Variants of a minibinder against Flavobacteriales shikimate kinase

The target is shikimate kinase from Flavobacteriales.

Target sequence: MNRDMHLSLIGFMGSGKTTVGQAMATRLGRPFLDIDAEVERMLGMPISQVFAELGEPAFREAEQDALSDALRPSEPIVLSTGGGTPCADGAMEWMRRKSLVVALAPPLEVLLPRLESSLDTRPMLKGKSGPALAQHVQRMMLTRAACYGQAHVTWSQGEWTEAALDDALAQVRWRLEGS

Starting binder sequence: SEEEEIERQKKEYKKKIRALLDEIEEKIKKVKNPEYKHRSKQWLFFFRQLASLMDTFDLEILKFALEQVKKFKKTFEKTAKIVEKIDKIKEKLQ

In silico complex, binder last:
């Protein structure tokens, strides 16, 4: 096992980064870390409050600090990033240097129902449904395509069965051992 | 009518987007560096996935999509030249 490389998951919100990341961390015997949780811990407030009180630039600065701290140690982890984390200057270069970067890119018809079922808990999506939500997601995905496209691997599964997780684990182990 | 003109413009933008993605795909096939070729295919994958849903885009989203695909092409071409130059230098140092 390559102890020098982390596993970093990127992808749009609702893509399954946390669920898949936790499953992979368990199977690899590694700690799991969520960048959004780290930013909340560092700033002592929820992400929504950070945006409202400090603004997006302050959030992005804290996010990059959290990313740097998470990947600096040599002990390998599984990292779940925020949807915008990969798009900051230098972020993908840093992640690719320190980790195997995997993008989760499920089809929109899988992603949109997940987002709709959580609208009340996501302030930037509140009040959006159907065409408005789809249009907003389409804009965000179009903006982020270059960032996500820099991943080493893309997984486009809509559902994560045990067999799909086994295949994904085998792919991760092969890349970490063969690099 | 205004509705007919909007639908005509949407068809034109979709045609331009498809043609540009096809052009980028053909250029990616010619990339010799395996890592950059693979990474470029991943970039194309994201755009192709969204393009498959273009019939649901309004005109403003189609205009934005074309802008993003043009940006992708420009970045791809610039990086492809850099990667090729680096590979030639490495080849001479052997």
């Amino acid at each position: 096992m390559n102890r020098d490389m982390h596993l970093s998951l990127i992808g749009f919100m609702g893509s399954g980064k946390t669920t898949v990341g936790q499953a992979m961390a368990t199977r690899l015997g590694r700690p799991f870390l969520d960048i959004d949780a780290e930013v909340e811990r560092m700033l002592g407030m929820p992400i929504s409050q950070v945006f409202a009180e400090l603004g997006e630039p302050a959030f992005r600065e804290a996010e990059q600090d959290a990313l740097s701290d998470a990947l600096r140690p040599s002990e390998p982890i599984v990292l779940s990033t925020g949807g915008g984390t990969p798009c900051a200057d230098g972020a993908m270069e840093w992640m690719r240097r320190k980790s195997l970067v995997v993008a989760l890119a499920p089809p929109l018809e899988v992603l949109l129902p997940r987002l709709e079922s959580s609208l009340d808990t996501r302030p930037m999506l509140k009040g959006k449904s159907g065409p408005a939500l789809a249009q907003h997601v389409q804009r965000m995905m179009l903006t982020r395509a270059a960032c996500y496209g820099q991943a080493h691997v893309t997984w486009s599964q809509g559902e994560w069965t045990e067999a799909a997780l086994d295949d994904a684990l085998a792919q991760v182990r092969w890349r970490l051992e063969g690099s | 009518s205004e509705e007919e003109e909007i639908e005509r413009q949407k068809k034109e933008y979709k045609k331009k987007i498809r043609a540009l993605l096809d052009e980028i795909e053909e250029k990616i096939k010619k990339v010799k560096n395996p890592e950059y070729k693979h990474r470029s295919k991943q970039w194309l994958f994201f755009f192709r996935q969204l393009a498959s849903l273009m019939d649901t885009f309004d005109l403003e989203i189609l205009k934005f999509a074309l802008e993003q695909v043009k940006k992708f092409k420009k970045t791809f071409e610039k990086t492809a030249k850099i990667v090729e130059k680096i590979d030639k230098i490495k080849e001479k140092l052997q």

All structures and outcomes described here are computed rather than measured, so they are plausible predictions that remain unverified.

1. Replacing E with K at position 35, in the binder's second helix, leaves the modelled interface about as good as that of the starting design, which is the first reference. E35 forms a salt bridge with target R96, whereas lysine, now matching the arginine's charge, finds no lasting partner. Since reversing the charge costs so little, the bridge probably contributes little. The replacement is not kept.

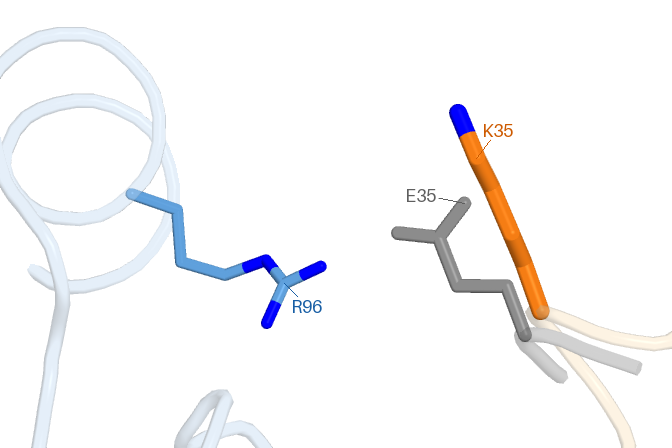
E to K at position 35, with the old side chain in gray, the new one in orange and target R96 in blue. In every panel, a dashed line is a polar contact in that particular model; the text counts only contacts that most of the models share.

2. With A to P at position 65, the modelled interface deteriorates sharply. A65 lies in the binder's third helix and rests against target L142, but the variant has no reliable placement on the target from which to read new contacts. Proline lacks the backbone amide hydrogen that a helix needs, so it may distort this part of the binding face. A65 stays.

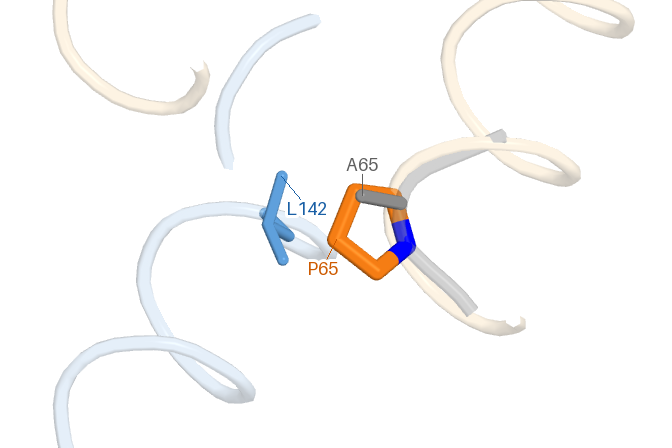
A to P at position 65 beside target L142, with the variant laid onto the reference's pose.

3. The replacement of I with W at position 61 makes the modelled interface deteriorate severely. In the reference, this third-helix isoleucine lies against target Q135 and R139. With tryptophan, the binder's position on the target becomes uncertain. A reasonable inference is that the large, rigid indole ring does not fit where the helix meets the target. The reference is unchanged.

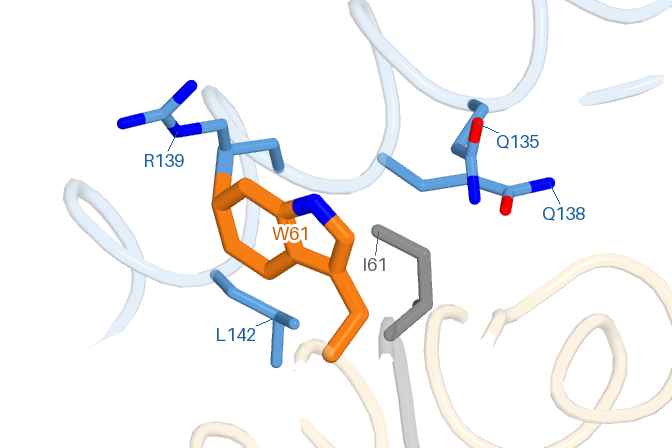
I to W at position 61, with target Q135, Q138, R139 and L142.

4. This variant combines R to M at position 39 with I to V at position 61, and the modelled interface improves. R39, in the binder's second helix, touches target Q150 but also holds a positive charge near target R96. Neutral methionine only brushes that area and presumably relieves the repulsion. V61 keeps the contact with target Q135 and gives up the one with R139. The binder also loses its E35 salt bridge, a backbone hydrogen bond made by W43, and the packing of F47 against target L142. Neither replacement is tested alone, so the gain belongs to the pair, and both enter the new reference.

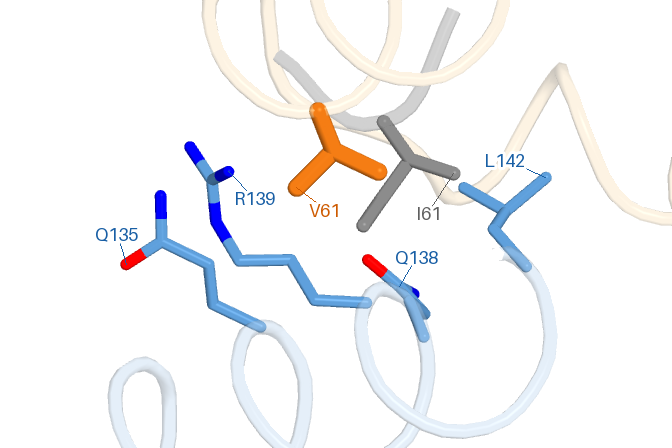
I to V at position 61, with target Q135, Q138, R139 and L142.

5. When F to Q at position 57 is paired with E to Y at position 60, the modelled interface deteriorates greatly. F57, in the loop before the binder's third helix, leans on target Q138, and glutamine keeps that contact while adding a hydrogen bond. Y60 settles against target R139, which E60 only grazes. However, binder T56 loses its own hydrogen bond to target Q138, and the contacts of binder Q42 rearrange. These changes do not readily explain so large a decline, and neither replacement can be singled out. Both are dropped.

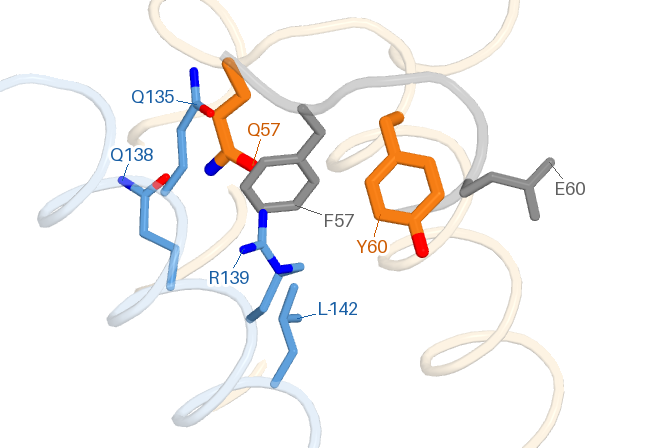
F to Q at position 57 and E to Y at position 60, with target Q135, Q138, R139 and L142.

6. After E to K at position 3, the modelled interface is essentially unchanged. This position is in the binder's first helix, and neither side chain makes a sustained contact with the target. A charge reversal away from the binding face would be expected to matter little. The reference retains E3.

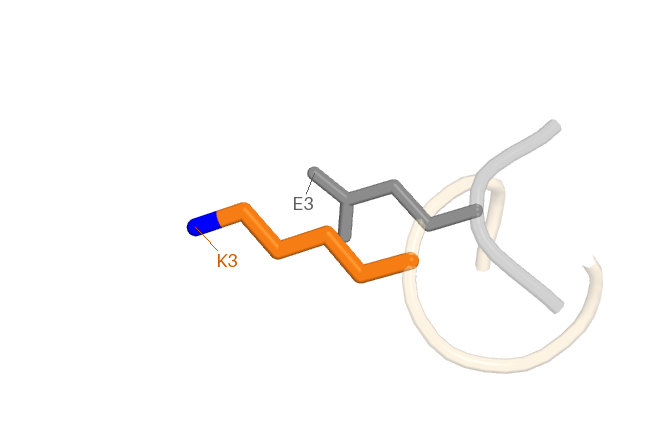
E to K at position 3, with no target residue near enough to be drawn.

7. Changing E to D at position 60 makes no appreciable difference to the modelled interface. Glutamate skims target R139, and the shorter aspartate, with the same charge, skims target Q135 and R139. Binder Q42 gains a hydrogen bond to the backbone of target T154, without evident benefit. The length of this peripheral acidic side chain seems unimportant, and E60 remains.

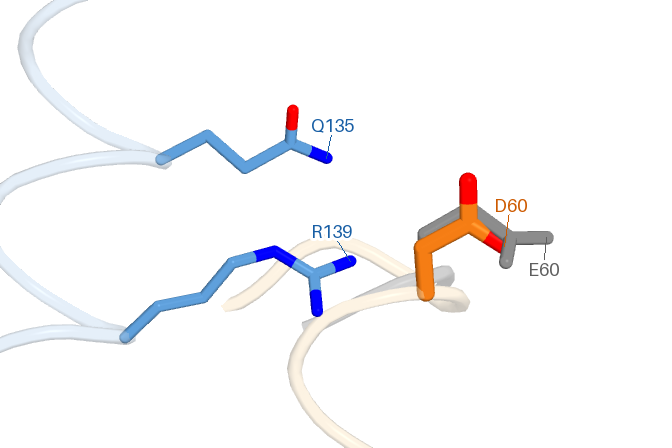
E to D at position 60, with target Q135 and R139.

8. With F to Y at position 46 and Q to S at position 68 together, the modelled interface deteriorates. F46 projects from the binder's second helix into a patch formed by target A105, A145, Y148 and G149. Tyrosine keeps most of this packing but loses A105, and binder Q49 comes away from target L108, although V61 gains contact with target R139. In the third helix, Q68 lightly touches target L142, T143 and A146, while serine just reaches L142. The tyrosine hydroxyl may suit the largely nonpolar patch poorly, but the serine could also contribute. Neither is carried forward.

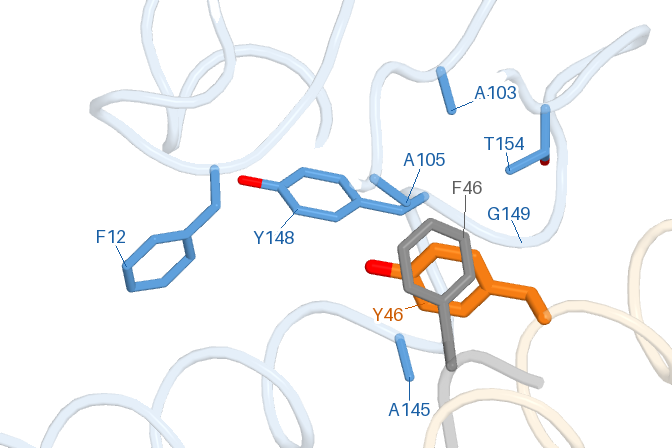
F to Y at position 46, with target F12, A103, A105, A145, Y148, G149 and T154.

9. On replacing D with S at position 58, the modelled interface improves. Both residues sit in the binder's loop and make only glancing contact with target Q135. The contact gained is some distance away, a hydrogen bond from binder Q42 to the backbone of target T154, and it also appears in variant 7 without any benefit. The contacts therefore leave the gain unexplained, though a small neutral residue may suit the loop better. This variant becomes the reference.

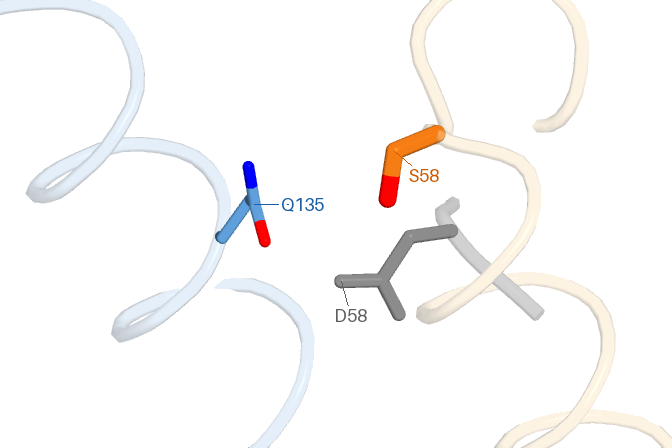
D to S at position 58, with target Q135.

10. Under the single replacement of F with V at position 46, the modelled interface deteriorates. The phenyl ring spans target A105, A145, Y148, G149 and T154, whereas valine scarcely reaches the two alanines. The losses spread along the binder's helix: H38 gives up its hydrogen bond to the backbone of target H152, M39 its packing against target Q150, and Q42 a hydrogen bond to target T154. The ring appears both to fill the patch and to hold its neighbours in place, and F46 is retained.

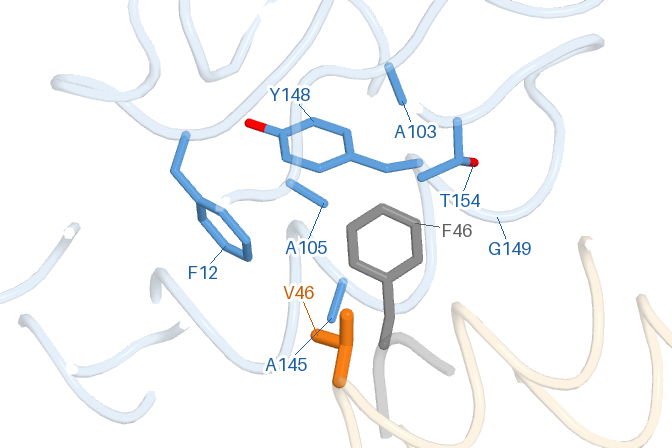
F to V at position 46, with target F12, A103, A105, A145, Y148, G149 and T154.

11. Here H to Q at position 38 accompanies Q to L at position 42, and the modelled interface deteriorates. In the reference, H38 hydrogen bonds to the backbone of target H152, while Q42 bonds to the backbones of target A151 and T154 and to the T154 side chain. Q38 has no stable partner, and L42, whose side chain cannot form hydrogen bonds, lies against target S156. The binder shifts, bringing M39 onto target V153 and moving W43 from target A146 to A105 and A145. The polar pair probably sets the helix's position along the target's strand, though their separate roles are unresolved. Both replacements are discarded.

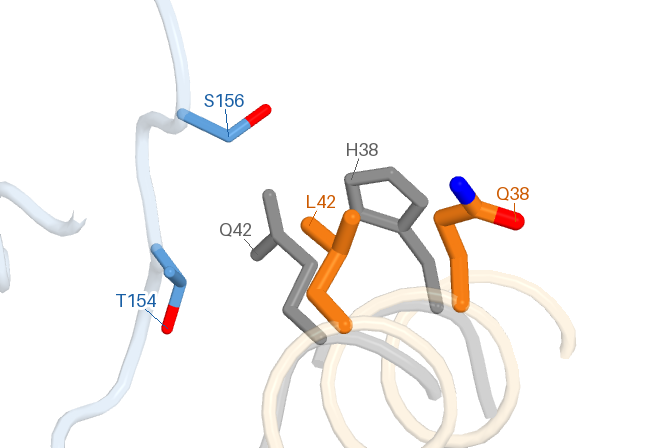
Q to L at position 42 and H to Q at position 38, with target T154 and S156 and the old binder laid onto the new pose.

12. Exchanging W for Q at position 43 makes the modelled interface improve greatly. The tryptophan, in the second helix, hydrogen bonds to the backbone of target A146 and lies across A146, G149 and Q150. Glutamine preserves the bond and the packing, apart from that with Q150, and binder F47 now reaches target A146 as well. Alanine and glycine leave the target's backbone accessible here, and a slimmer, flexible donor may let the helices sit together more comfortably. Q43 is carried into the new reference.

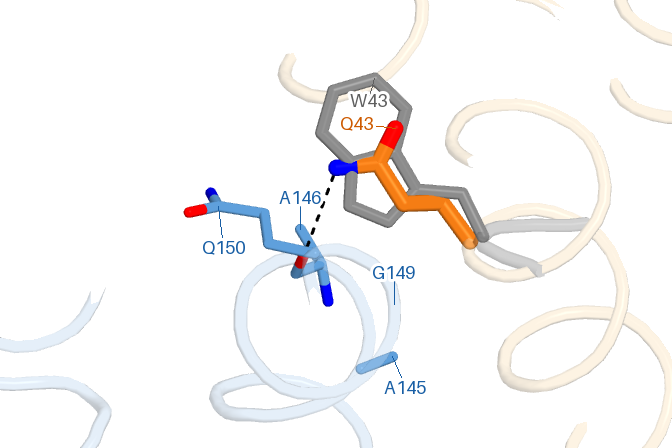
W to Q at position 43, with target A145, A146, G149 and Q150.

13. With Q to Y at position 68, the modelled interface holds roughly level. Glutamine rests on target L142, while tyrosine rests on neighbouring T143. Binder F64 also picks up target T143, and binder F45 picks up target A105. The added packing brings no clear advantage, which suggests a tolerant position, and Q68 stays.

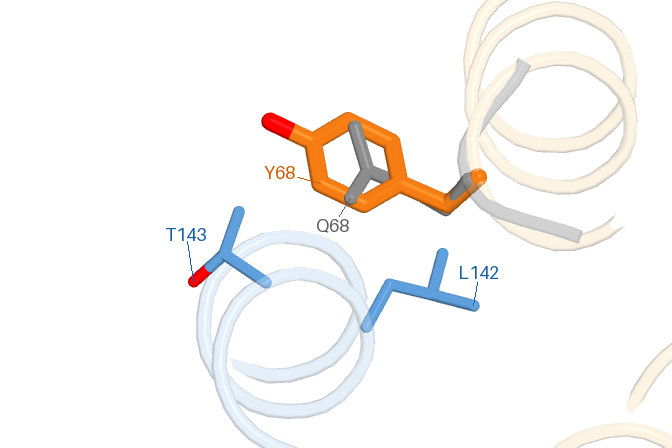
Q to Y at position 68, with target L142 and T143.

14. Following F to V at position 47, the modelled interface deteriorates. This second-helix phenylalanine covers target A145 and A146, but valine makes only faint contact with A145, and binder Q68 loses its packing against target L142. Such small target side chains probably need a large partner to reach them, and valine is also less favourable in a helix. The reference keeps F47.

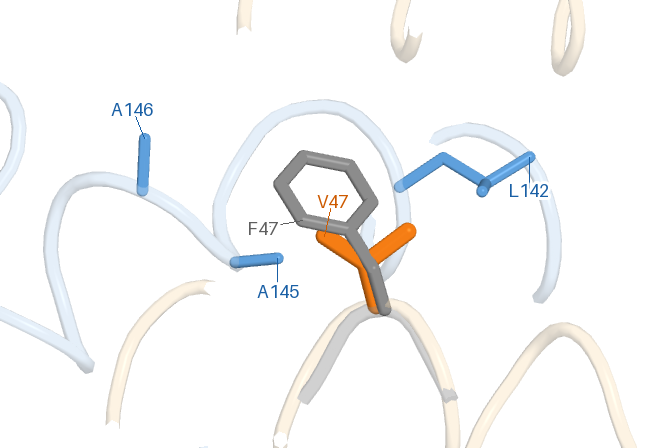
F to V at position 47, with target L142, A145 and A146.

15. Combining L to E at position 53 with Q to I at position 68 leaves the modelled interface about where it was. L53, late in the second helix, makes a hydrophobic contact with target L108, while glutamate instead sits near the like charge of target E109. I68 hardly engages target L142, and binder F47 loses target A146. Binder Q49 gains a hydrogen bond to the backbone of target A105, which may offset these apparent costs. Neither replacement is adopted.

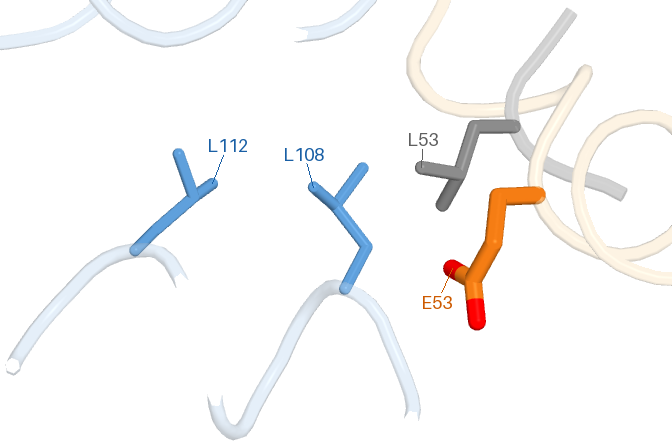
L to E at position 53, with target L108 and L112.

The best design overall is variant 12, which carries R to M at position 39, W to Q at position 43, D to S at position 58 and I to V at position 61. Its modelled interface improves greatly on that of the starting design and is predicted with confidence.

Final binder sequence: SEEEEIERQKKEYKKKIRALLDEIEEKIKKVKNPEYKHMSKQQLFFFRQLASLMDTFSLEVLKFALEQVKKFKKTFEKTAKIVEKIDKIKEKLQ

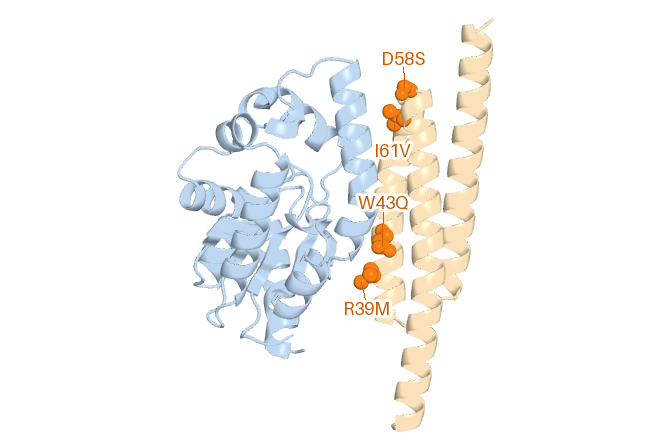
The whole final complex, with the target in pale blue, the binder in pale orange and the side chains that differ from the start as orange spheres.

Against this target, the predictions favor a second helix that combines aromatic packing with hydrogen bonds to exposed backbone. Binder F46 fills the patch around target A105, A145, Y148, G149 and T154, and binder F47 covers target A145 and A146. Beside them, binder H38, Q42 and Q43 bond to the target's backbone between A146 and T154, with glutamine much preferred to tryptophan at position 43. The loop and third helix meet the target from Q135 to L142, where the favored binder residues are compact: S58, A65 and V61, the last tested only alongside a neutral M39 near target R96. Binder L50 and F64 add hydrophobic packing around target L142 but are never varied, while positions 3, 35 and 68 appear tolerant.

The predictions argue against shrinking either F46 or F47 to valine, placing tryptophan at 61 or putting proline at 65. They also disfavor, as pairs, Q38 with L42, Q57 with Y60, and Y46 with S68.